User: The target is aspartate-semialdehyde dehydrogenase from Rhodobacterales: MIRIGLAAAGLALTACAPVSLPERAATPTTRSVTLDEGGVQPSGTPLRIDFGRAQDGVIETMTRLQGAAPVEIARQTECGAGPVTAARWQNGLTLNFLDGDFRGWTMTGPGLSTPQGIFAGMARADMPDADFSGISPGTEFRAGGISGILDERGSEVRMIWAGTTCFQR

The starting design is a 72-residue minibinder: QEPEEDPRVFFQGGGVILLFIMSSPEGPRKVLMELSKEEYEELKRLLRKAKTVEEKFRVAQEFKEKVERERQ

The two are predicted to dock like this:
Amino acid sequence: MIRIGLAAAGLALTACAPVSLPERAATPTTRSVTLDEGGVQPSGTPLRIDFGRAQDGVIETMTRLQGAAPVEIARQTECGAGPVTAARWQNGLTLNFLDGDFRGWTMTGPGLSTPQGIFAGMARADMPDADFSGISPGTEFRAGGISGILDERGSEVRMIWAGTTCFQR
Amino acid sequence: QEPEEDPRVFFQGGGVILLFIMSSPEGPRKVLMELSKEEYEELKRLLRKAKTVEEKFRVAQEFKEKVERERQ
């Protein structure tokens, strides 16, 4: 035990509070992407990550763009389209691979959007036009080649996807 | 559009998203839940005991409530 702190209340009390509290969190320097009906479009480049590209290259590229490796890569054998390898990131993005090729994506977090501006967690009232008349009416929707589901109350987007997903037969 | 008798199941890397829908005179009733793979296997065991769509739906509702209580 070293020092007894005697704090004298002086005239200069204006410097007591931390002024930078609102900016404590550092923003990651990742490249934004848009999730669309044909794959993934990184911002600021004509380069695309289209369905049909090889699994290892897609995962490597997306690791760079996301700023992190997938938190899990798992083989899922109960899928109707056959075994699917799923690579999942912390932000809720999953990329789905069939026979070693990029075939689909799903997104369950709010950090990435479709070209129509749809993201998981988006309020139903704020959504652009979407078609709710198909499978599971009022819960599942389509918007410009993108599919999704609302939450149980029908108030927010729960998940969006394109291409192949792992549906049970 | 055909009515869904079995759940729509989405395998999401680290878990499973399930949507149960049952037709009723007041319109479709639905249960949406997210489960770990272990929870999904337990739910499947419970569903095998159910004999009707209505029983399966009730099992799903109760299971969702149980899982949500355990996560609090």

How does it sit?

Advisor: Its first strand pairs with the target's backbone at Cys166 and Gln168, while binder Phe10 rests against target Met159, Trp161 and Phe167. Binder Arg8, Glu34 and Lys64 form salt bridges with target Glu140, Arg158 and Glu152, respectively. Residues named here from Glu72 upward belong to the target, and every mutation is in the binder.

All structures and binding effects here are calculated, not measured. Each candidate is built on and compared with the reference, the best design so far.

User: What does tyrosine in place of Lys64 do?

Advisor: Predicted binding is weaker. Tyrosine lacks the positive charge that pairs with Glu152, which may explain the loss, but the candidate cannot be placed reliably on the target.

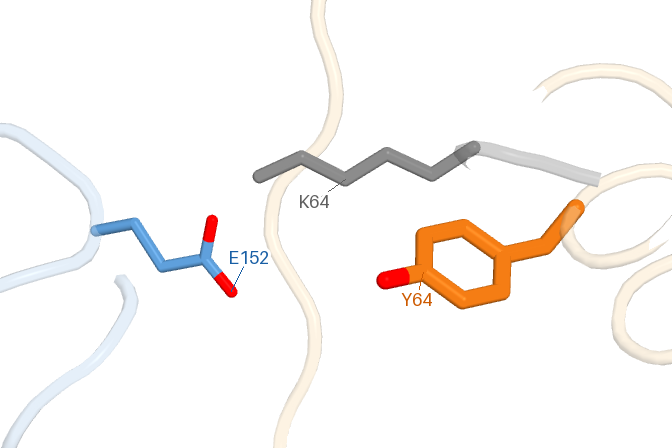
Tyrosine replaces Lys64 near target Glu152, with the old side chain gray, the new one orange and target residues blue. Dashes in these pictures mark polar contacts in a single prediction; only those that persist from model to model count as bonds in the text.

User: And valine in place of Phe10, with arginine in place of Phe11?

Advisor: The calculation disfavors the pair. It removes one ring from the hydrophobic Met159 patch and another from Gln76, Glu78 and Cys166. Lost packing is a plausible cause, though the new arrangement is uncertain.

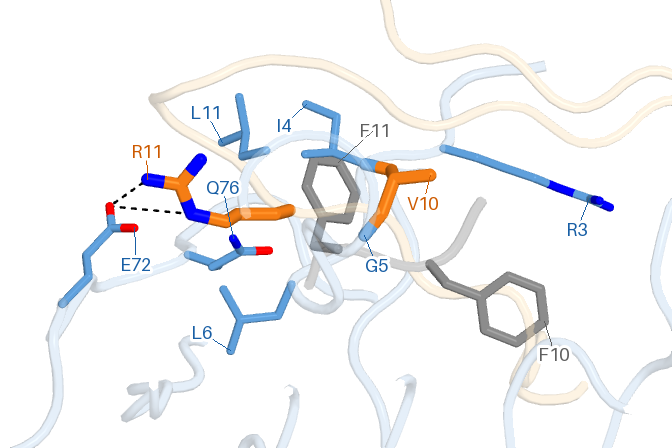
Valine and arginine replace Phe10 and Phe11, with target residues including Glu72 and Gln76.

User: Methionine in place of Val9?

Advisor: Predicted binding is about the same. Methionine lies against Gln168, where valine makes a backbone hydrogen bond. The starting design remains the reference.

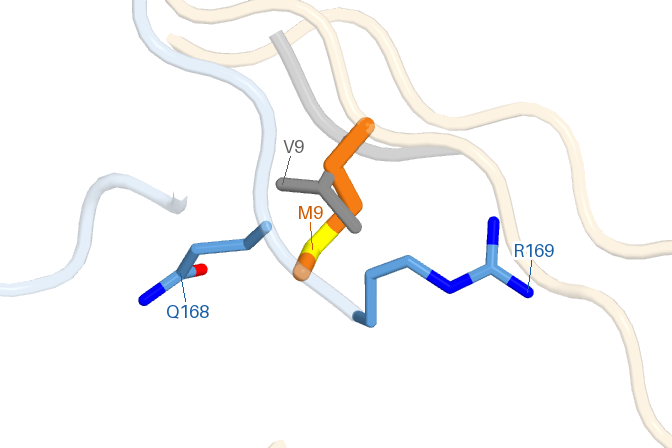
Methionine replaces Val9 near target Gln168 and Arg169.

User: Tyrosine in place of Phe10 and leucine in place of Phe11?

Advisor: The calculation has no clear preference, so neither is kept. Tyr10 holds the hydrophobic patch and adds a hydrogen bond to Glu140, while Leu11 loses the Glu78 contact and the backbone bond to Cys166. These changes may cancel.

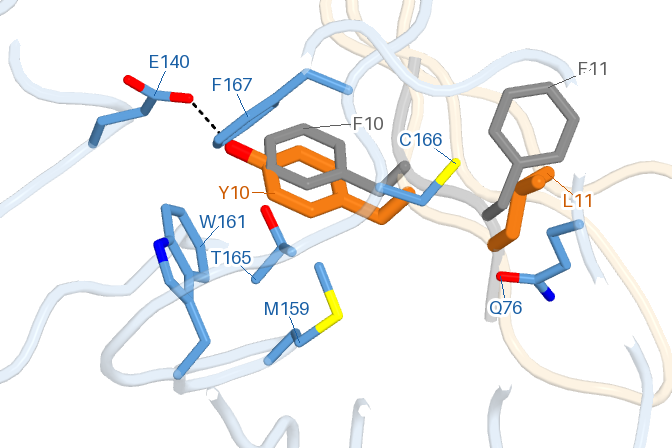
Tyrosine and leucine replace Phe10 and Phe11 near target Glu140, Trp161 and Cys166.

User: What about asparagine in place of Lys30 and lysine in place of Leu32?

Advisor: Binding is predicted to weaken. In the reference, Lys30 hydrogen-bonds to Thr139, and Leu32 nestles among Asp151, Glu152 and Arg158. The candidate's position is too uncertain to show what replaces those contacts.

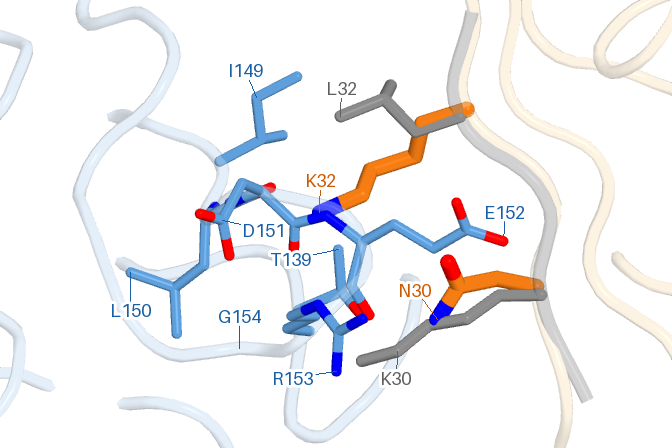
Asparagine and lysine replace Lys30 and Leu32, overlaid on the reference pose near target Thr139 and Glu152.

User: Tryptophan in place of Phe10 and serine in place of Gly14?

Advisor: Predicted binding is far stronger, and this becomes the reference. The larger ring keeps Met159, Trp161 and Phe167 and reaches Glu140, while serine's hydroxyl adds a hydrogen bond to Glu72. Nearby, binder Glu41 no longer sits close to the like-charged Glu78. Either mutation, or both, could drive the gain.

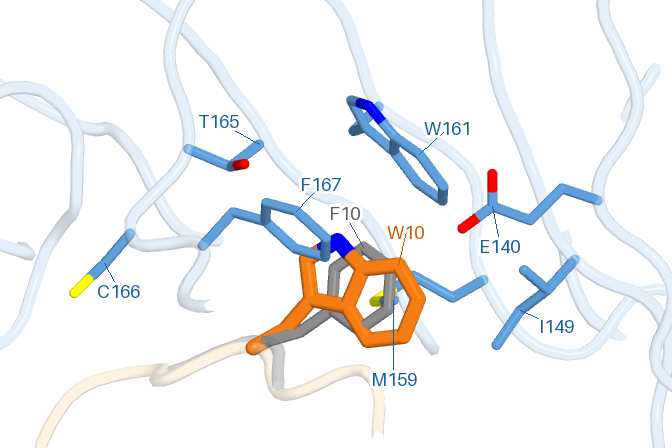
Tryptophan replaces Phe10 near target Glu140, Met159, Trp161 and Phe167.

User: Glycine in place of Arg8 and asparagine in place of Gly13?

Advisor: This candidate is disfavored by the calculation. Gly8 gives up the Glu140 salt bridge and only grazes Phe167. Asn13 meets Arg88 instead of bonding to Gln76, the binder shifts, and Ser14 loses its bonds to Glu72.

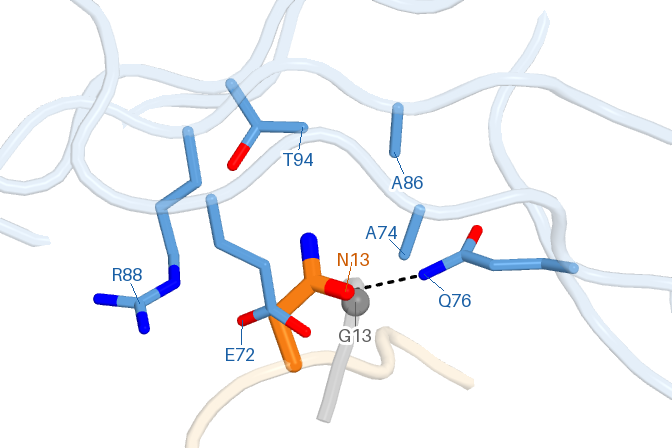
Asparagine replaces Gly13 near target Glu72, Gln76 and Arg88.

User: Histidine in place of Lys30 and arginine in place of Lys64?

Advisor: Predicted binding is much weaker. His30 trades the Thr139 hydrogen bond for bonds to the backbone of Asp151 and Glu152, and Arg64 keeps the salt bridge. Leu32 loses touch with Glu152 and binder Lys37 with Glu78, but the contacts do not readily explain so large a drop.

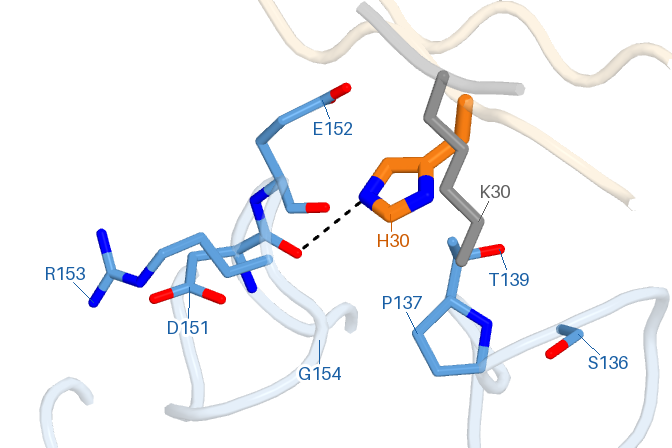
Histidine replaces Lys30 near target Thr139, Asp151 and Glu152.

User: Asparagine in place of Arg8 and tryptophan in place of Glu34?

Advisor: The calculation strongly disfavors them. The salt bridges to Glu140 and Arg158 disappear, as do Ser14's bonds to Glu72. Trp34 lies against Thr108 and Arg158, apparently too little compensation.

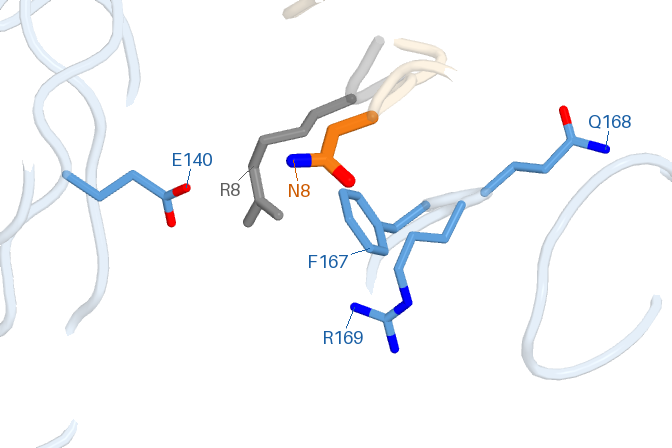
Asparagine replaces Arg8 near target Glu140 and Phe167.

User: How about arginine in place of Gly15?

Advisor: Predicted binding is stronger, and Arg15 joins the reference. Glycine has no lasting contact, whereas arginine lies along Arg88. Both are positive, so the added packing presumably outweighs the repulsion.

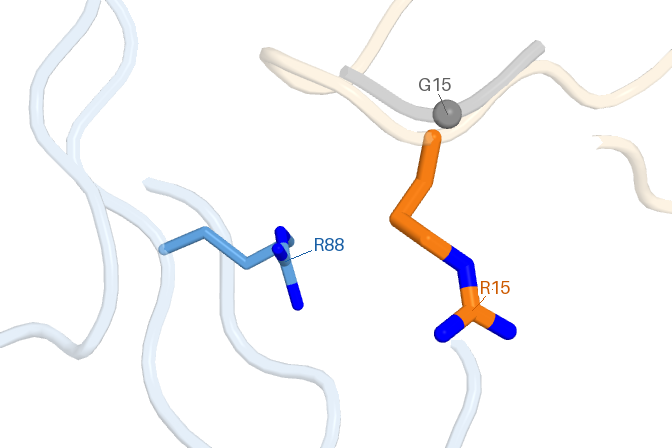
Arginine replaces Gly15 near target Arg88.

User: Phenylalanine in place of Gln12 and alanine in place of Glu65?

Advisor: The calculation favors this pair, and both carry forward. Phe12 gives up a hydrogen bond to Thr106 but covers Thr94, Thr106, Thr108 and Met159, keeping the backbone bond to Arg88. Threonine methyl groups and methionine plausibly suit a nonpolar ring. Position 65 has no lasting contact either way, though its contribution cannot be excluded.

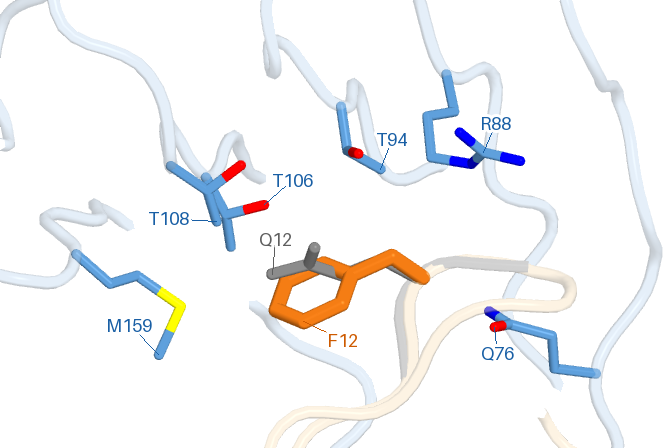
Phenylalanine replaces Gln12 near target Thr94, Thr106, Thr108 and Met159.

User: Valine in place of both Leu32 and Tyr40?

Advisor: Computed binding weakens. The shorter Val32 keeps Glu152 but no longer reaches Asp151 or Arg158, and position 40 loses a faint contact with Gln168. Leucine's reach may be what matters.

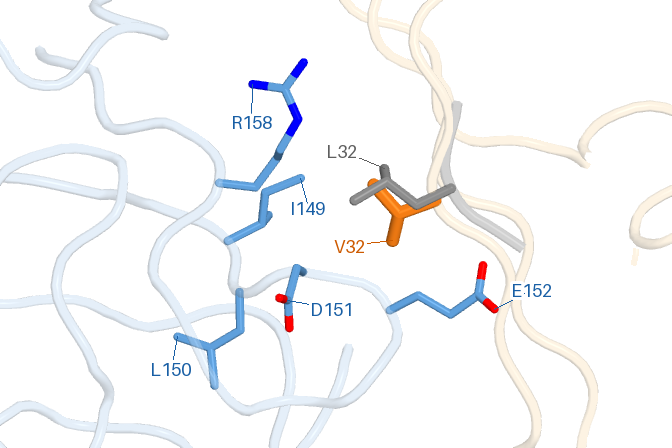
Valine replaces Leu32 near target Asp151, Glu152 and Arg158.

User: Methionine in place of Trp10 and lysine in place of Phe11?

Advisor: Far weaker binding is predicted. Met10 stays on the hydrophobic patch but exchanges Ile149 for Thr165, and Phe12 loses its backbone bond to Arg88. Lys11 gains a salt bridge to Glu78 and a hydrogen bond to Gln168, which seem poor substitutes for the broad rings.

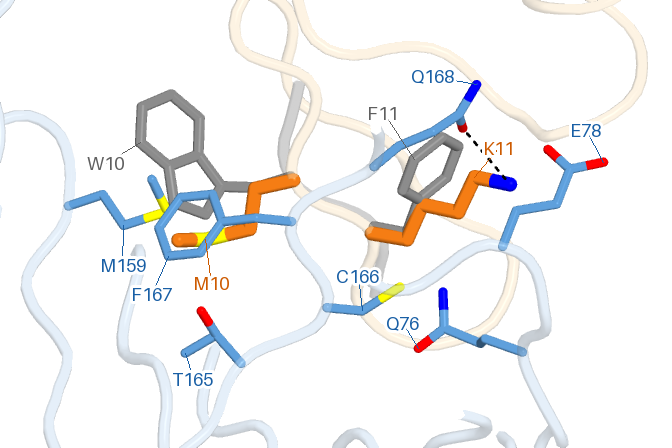
Methionine and lysine replace Trp10 and Phe11 near target Glu78, Met159 and Phe167.

User: Tyrosine in place of Arg8 and histidine in place of Ser14?

Advisor: Predicted binding hardly changes, and the reference stays. Tyr8 loses the Glu140 salt bridge but touches Pro137 and Gly138 and hydrogen-bonds to Arg169, where arginine faces a like charge. His14 keeps the bonds to Glu72, though not the one to Arg88.

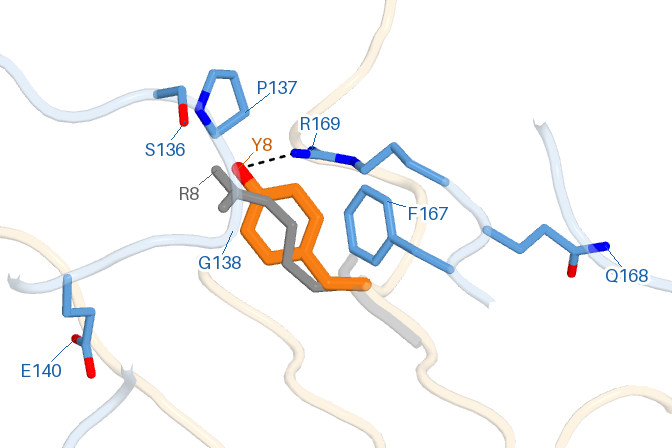
Tyrosine replaces Arg8 near target Pro137, Glu140 and Arg169.

User: Valine in place of Lys30?

Advisor: It comes out about level in the calculation, so Lys30 stays. Valine touches Thr139 without hydrogen-bonding to it, suggesting that this bond is dispensable.

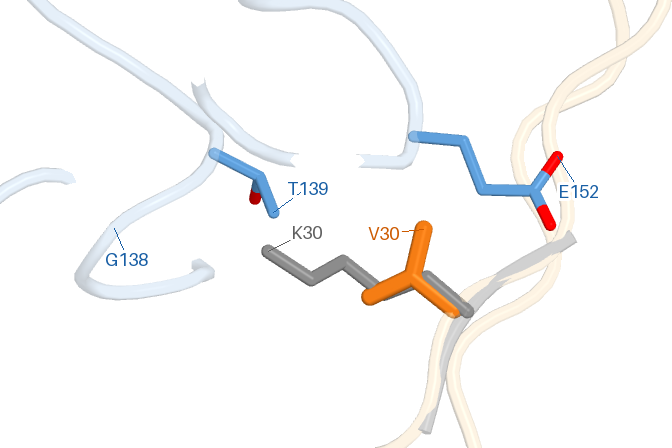
Valine replaces Lys30 near target Thr139.

User: Tryptophan in place of Arg15 and histidine in place of Lys64?

Advisor: This is heavily disfavored by the calculation. It removes the arginine alongside Arg88, and a mostly neutral histidine is unlikely to preserve the Glu152 salt bridge. With no dependable placement for the candidate, the cause remains uncertain.

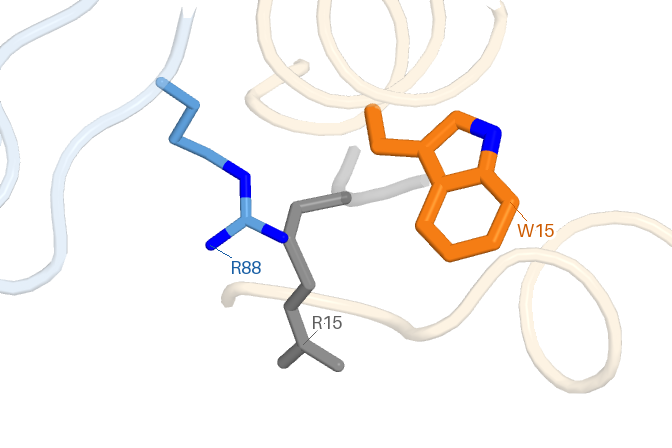
Tryptophan replaces Arg15, overlaid on the reference pose near target Arg88.

User: Which design is best overall, and what does this target want?

Advisor: The best carries Trp10, Phe12, Ser14, Arg15 and Ala65, with a confidently modelled interface and far stronger predicted binding than the start: QEPEEDPRVWFFGSRVILLFIMSSPEGPRKVLMELSKEEYEELKRLLRKAKTVEEKFRVAQEFKAKVERERQ

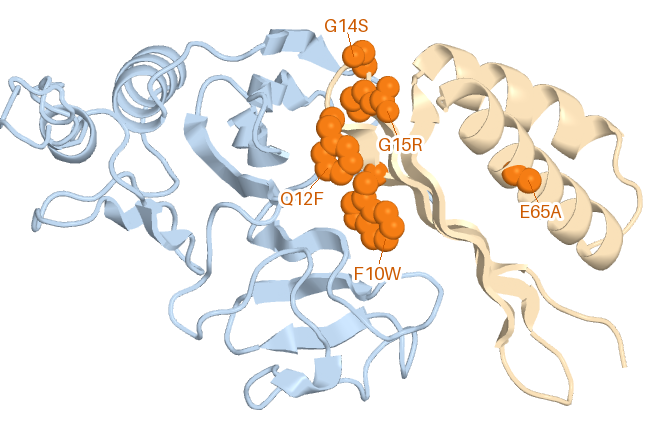
The final complex shows the target in pale blue, the binder in pale orange and the changed side chains as orange spheres.

The predictions favor an aromatic first strand paired with the target's backbone: tryptophan at position 10 against Ile149, Met159, Trp161 and Phe167, Phe11 beside Cys166, and Phe12 over the threonines. Just beyond, they favor keeping Gly13, with a hydrogen-bond donor at 14 for Glu72 and arginine at 15 along Arg88. Of the gains, only Arg15's is isolated from other mutations.

Around that core, they favor retaining Leu32 and the salt bridges of Glu34 to Arg158 and Lys64 to Glu152. Position 30 tolerates valine, and position 8 tolerates tyrosine when paired with His14. They argue against small residues at 8, removing both rings at 10 and 11, and replacing Leu32 or Lys64, although most of that evidence comes from paired mutations.